# Mutating a two-helix minibinder against a bacterial four-helix bundle

The target was a bacterial four-helix bundle protein. Its binding site was a mostly helical surface, with hydrophobic patches bordered by charged side chains.

Target sequence: MTIKSYKDLVVWQKGMDLVEMVYQVTKSFPKEELYGLTNQIRRAVVSIPSNIAEGHARHSTAEYRNFLSIARGSLAEVETQLLIAERLKYIEQQQLTEILSVQTEVNKMVNALINKLAPTPPYLSVPRP

Starting binder, 63 residues: MKLTNEQALELLGELVLDYVRQKRAREQAEREGAGLTPEDRKRIDDAIFEDFDRKAEAVLAAQ

The binder's first helix lay along target Y6, M16, E20, S50 and E54, and its second covered target Y23, R42, R43 and V46. All structures and binding outcomes here were computed, and none was measured. Each mutant was made from the current lead, initially the starting binder, and compared with it.

## 1. V16A + D46S

Binder V16 rested against target M16 and S50, while D46 in the second helix formed a salt bridge with target R43. In this binder, V16A + D46S was predicted to reduce binding sharply. A16 made a backbone hydrogen bond to target S50 but no longer reached M16, and S46 only grazed R43. Either the lost packing or the lost charge pair could have been responsible.

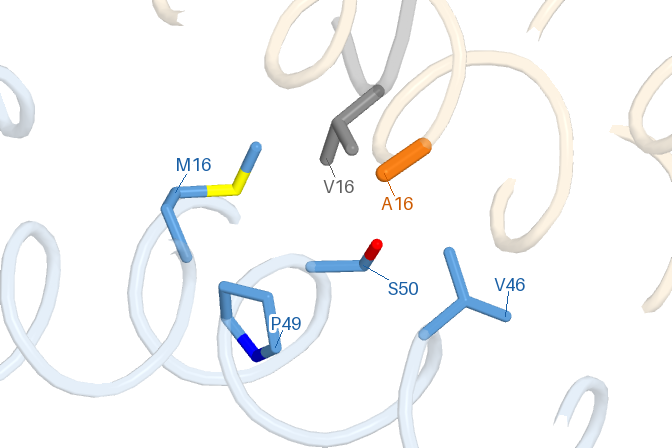
V16A beside target M16, V46, P49 and S50, with the old side chain gray, the new one orange and target residues blue. In every panel, a dashed line is a polar contact in that particular model; a bond that most other predictions lack is treated as absent in the text.

## 2. G13V + E57Y

Binder G13 sat just within reach of target W12 and M16; E57 leaned on target Y23 and paired with R42. The computed verdict on G13V + E57Y was much poorer binding. The mutant could not be placed reliably, so I could only speculate that valine crowded the first helix's interface or that the salt bridge was missed.

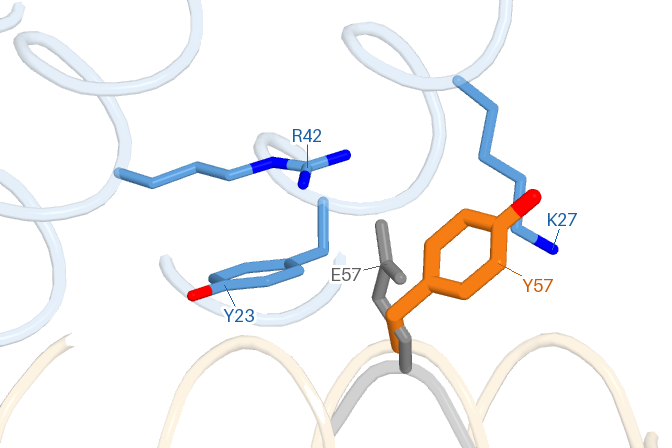
E57Y with target Y23, K27 and R42.

## 3. E27R

Binder E27, on the first helix, lay near another negative charge, target E54. The E27R variant was expected to be better able to bind the target, and became the current lead. R27 formed a salt bridge with E54. Turning repulsion into attraction probably outweighed its proximity to the positive target R58.

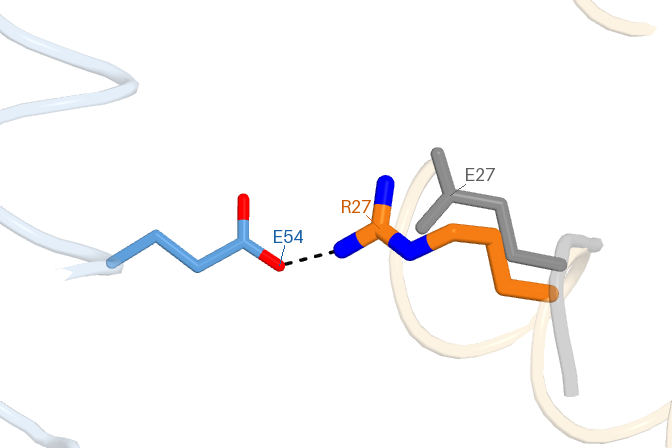
E27R with target E54.

## 4. L9H + F49Q

Binder L9 touched target E20, and the F49 ring lay across target R42, R43 and V46. After L9H + F49Q, the modelled binder bound far more loosely. H9 hydrogen-bonded to target E20 and Q49 to target Y23, but Q49 kept only R43 of its former partners, and binder D53 lost its salt bridge to target R42. The hydrogen bonds apparently did not repay the lost packing and charge pairing.

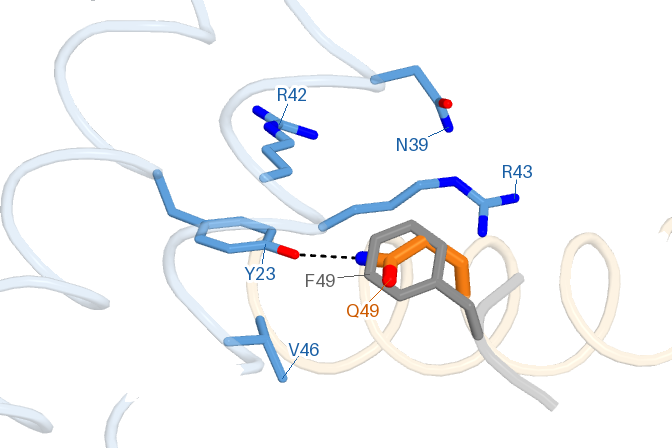
F49Q among target Y23, N39, R42, R43 and V46.

## 5. L12F + L17I

On the first helix, binder L12 contacted target M16, V19 and E20, and L17 contacted target Y6 and K7. When introduced together, L12F + L17I impaired predicted binding. Both replacements kept those partners, although binder L9 and L60 lost touch with target E20. The altered shapes may have disturbed neighboring packing, but the contacts did not single out either mutation.

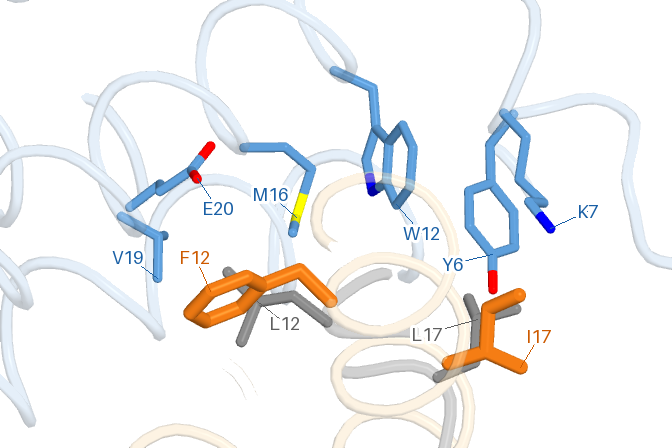
L12F + L17I with target Y6, K7, W12, M16, V19 and E20.

## 6. E14V + F52M

Binder E14 formed a salt bridge with target K7, while F52 nestled against target Y23 and V46. In this binder, E14V + F52M boosted computed binding, and the pair was carried forward. V14 had no lasting partner, M52 retained only V46, and binder L17 gained target W12. With several contacts lost, the improvement had no clear structural explanation.

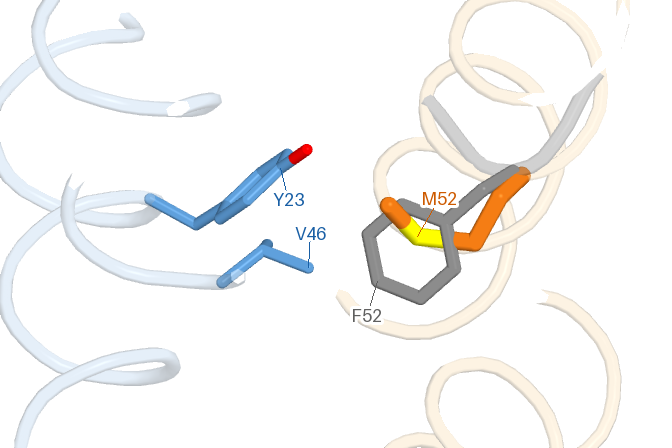
F52M beside target Y23 and V46.

## 7. R21F + R24T

Binder R21 brushed target I3, and R24 now only skimmed target M1 and E54. The bottom line on R21F + R24T was poorer predicted binding. F21 found no stable partner, T24 hydrogen-bonded to target E54, and the binder shifted, separating its L9, L12 and V16 from target M16, E20 and S50, respectively. The new contacts it made elsewhere seemingly did not compensate.

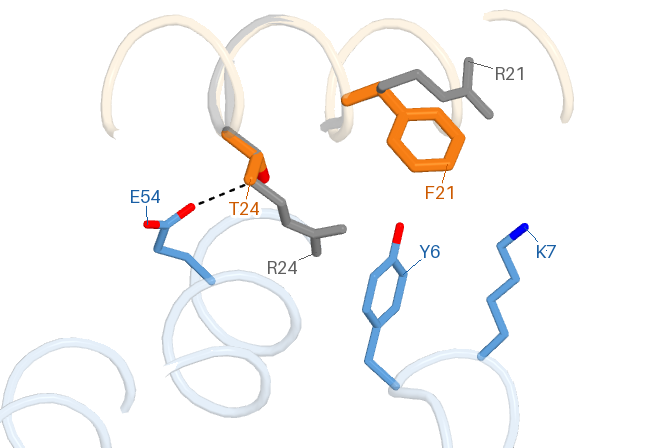
R24T + R21F near target Y6, K7 and E54, with the old binder superimposed on the new pose.

## 8. L12Y + R24Q

In the current lead, binder L12 lay against target E20, and R24 remained marginal to target M1 and E54. The L12Y + R24Q variant was predicted to bind about as well, and was not kept. Y12 stayed against E20 and Q24 settled against E54. Both positions seemed to allow some latitude, unless opposing effects cancelled.

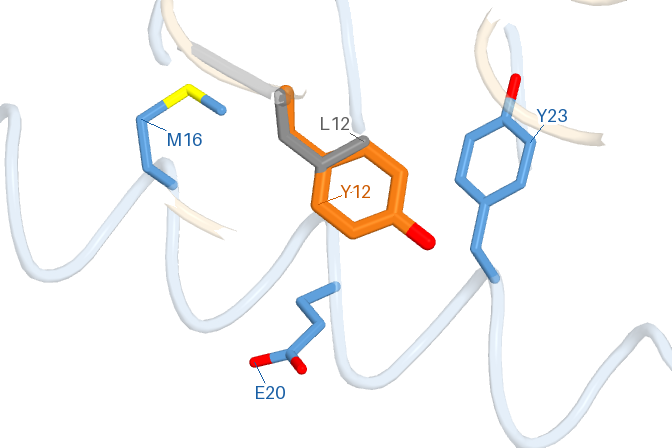
L12Y with target M16, E20 and Y23.

## 9. F49Y + L60W

On the second helix, binder F49 covered target R42, R43 and V46, and L60 met target Y23. After F49Y + L60W, the binder was expected to bind much more loosely. No dependable arrangement emerged. Both side chains had grown, so crowding was plausible, though I could not assign it to either.

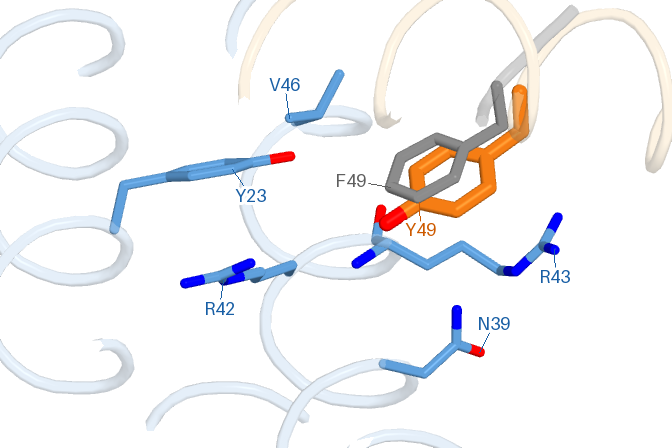
F49Y among target Y23, N39, R42, R43 and V46.

## 10. L17V + A61P

Binder L17 sat against target Y6 and W12, whereas A61, near the end of the second helix, had no consistent contact. Introducing L17V + A61P severely impaired modelled binding. V17 touched target Y6 and K7 but not W12, and P61 grazed target Q24 and K27. Valine may have been too short for the aromatic patch, or proline may have distorted the helix end; binder Q63 also lost its hydrogen bond to target E20.

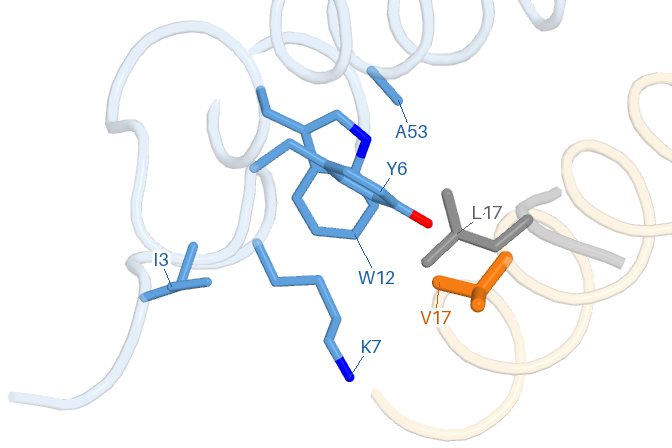
L17V with target I3, Y6, K7, W12 and A53.

## 11. R27M

Binder R27 paired with target E54 while lying near target R58. In this binder, R27M was predicted to reduce binding. M27 made no persistent contact. Since arginine had outperformed both glutamate and neutral methionine, the salt bridge itself probably helped, beyond simply removing a repulsion.

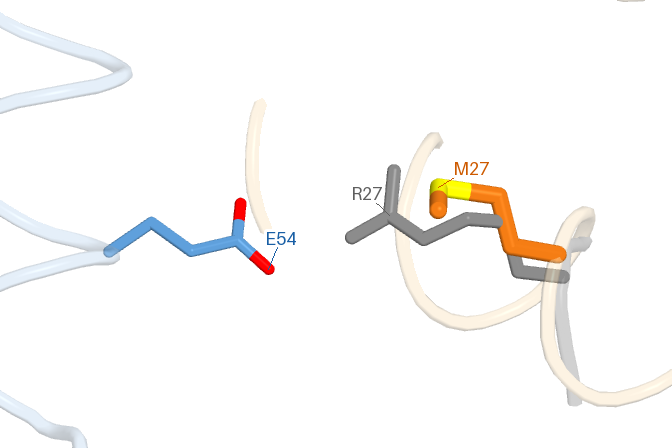
R27M beside target E54.

## 12. V20A + M52F

Binder V20 contacted target S50, and M52 contacted target V46. The computed result for V20A + M52F was improved binding, making this the current lead. A20 kept S50, and the restored F52 regained target Y23. Binder L12 also recovered target M16 and V19, while binder V16 reached target P49. Alanine may have let the first helix sit closer, though the returning ring could also have contributed.

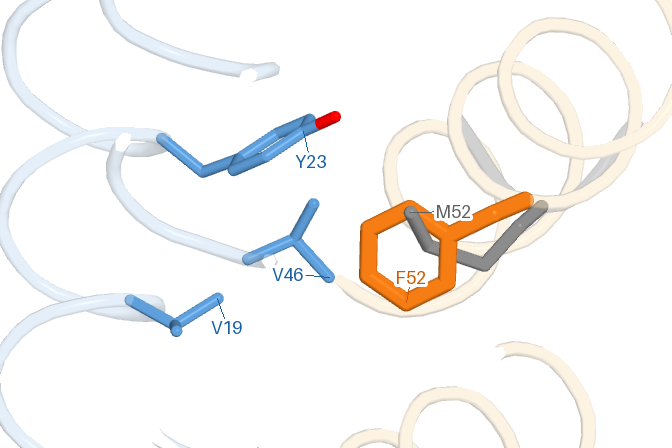
M52F with target V19, Y23 and V46.

## 13. D53I + A61G

Binder D53 lay against target Y23, hydrogen-bonded to it and formed a salt bridge with target R42; A61 only skirted target K27. The D53I + A61G variant was predicted to be far less able to bind, and its placement was uncertain. Isoleucine could supply neither polar interaction, while glycine may have loosened the helix end.

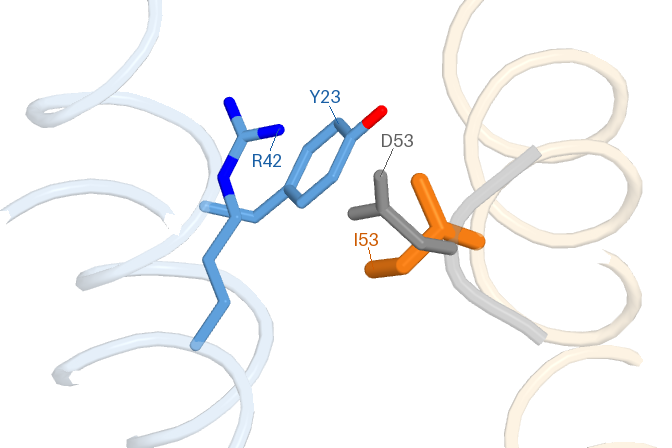
D53I beside target Y23 and R42.

## 14. A20I + E57Y

Binder A20 sat against target S50, while E57 engaged target Y23 and R42. After A20I + E57Y, the modelled binder bound far more loosely. I20 reached target S50 and A53, but binder L9, L12 and V16 each lost packing, as though the helix had been wedged outward. Y57 hardly reached R42. Both mutants containing E57Y had fared badly, although it was never tested alone.

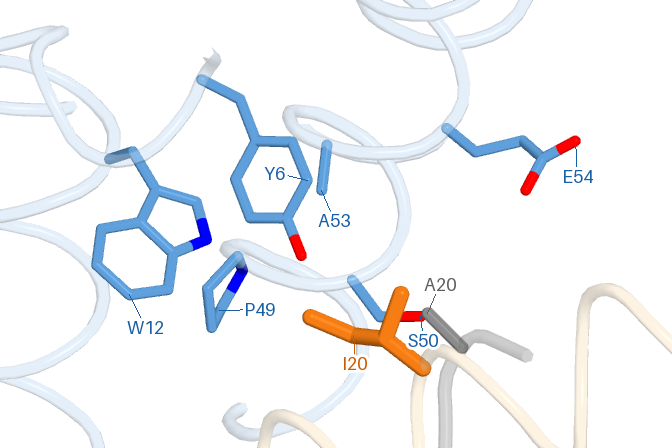
A20I among target Y6, W12, P49, S50, A53 and E54.

## 15. D53L + L60S

Binder D53 linked target Y23 and R42, and L60 also rested on Y23. When introduced, D53L + L60S greatly impaired predicted binding, leaving no trustworthy model of the complex. As with isoleucine, leucine removed the carboxylate at position 53, a plausible common cause, although serine also took away hydrophobic bulk beside target Y23.

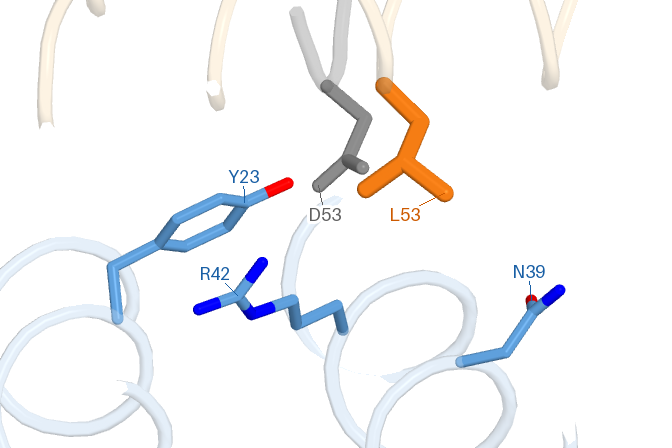
D53L with target Y23, N39 and R42.

## 16. A61E

Binder A61 had only a glancing contact with target K27. In this binder, A61E left predicted binding essentially unaltered, and it was not kept. E61 formed no lasting interaction, even with that lysine nearby, suggesting a peripheral position.

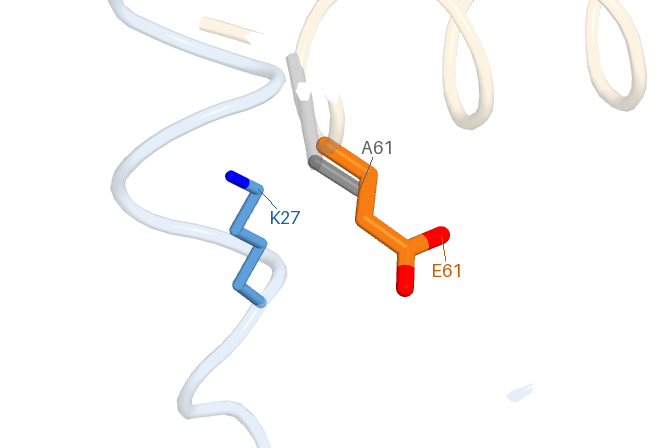
A61E near target K27.

## The final design

The best design was mutant 12, carrying E14V + V20A + E27R, with position 52 back at phenylalanine. Its interface was modelled confidently, and it was predicted to bind far better than the starting binder.

Final sequence: MKLTNEQALELLGVLVLDYARQKRARRQAEREGAGLTPEDRKRIDDAIFEDFDRKAEAVLAAQ

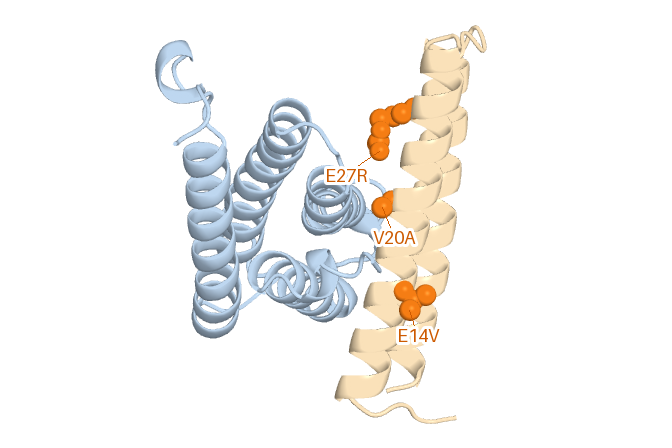
The final complex, with the target pale blue, the binder pale orange and side chains differing from the start as orange spheres.

## What this target wanted

Along the binder's first helix, the predictions favored aliphatic packing: L9, L12 and V16 around target M16, and L17 against target Y6 and W12. They also favored a small residue at binder position 20, facing target S50, and arginine at 27, opposite target E54. The salt bridge to target K7 was dispensable.

On the second helix, they favored binder F49 and F52 over target V46, L60 against target Y23, and acidic side chains facing the target's arginines: D46 for R43, and D53 and E57 for R42.

The predictions argued against removing those carboxylates, trading hydrophobic packing for hydrogen bonds, adding bulk at binder positions 13, 20, 49 or 60, and putting proline or glycine at 61. Only the preference at position 27 was isolated by single mutations; the others were inferred from pairs.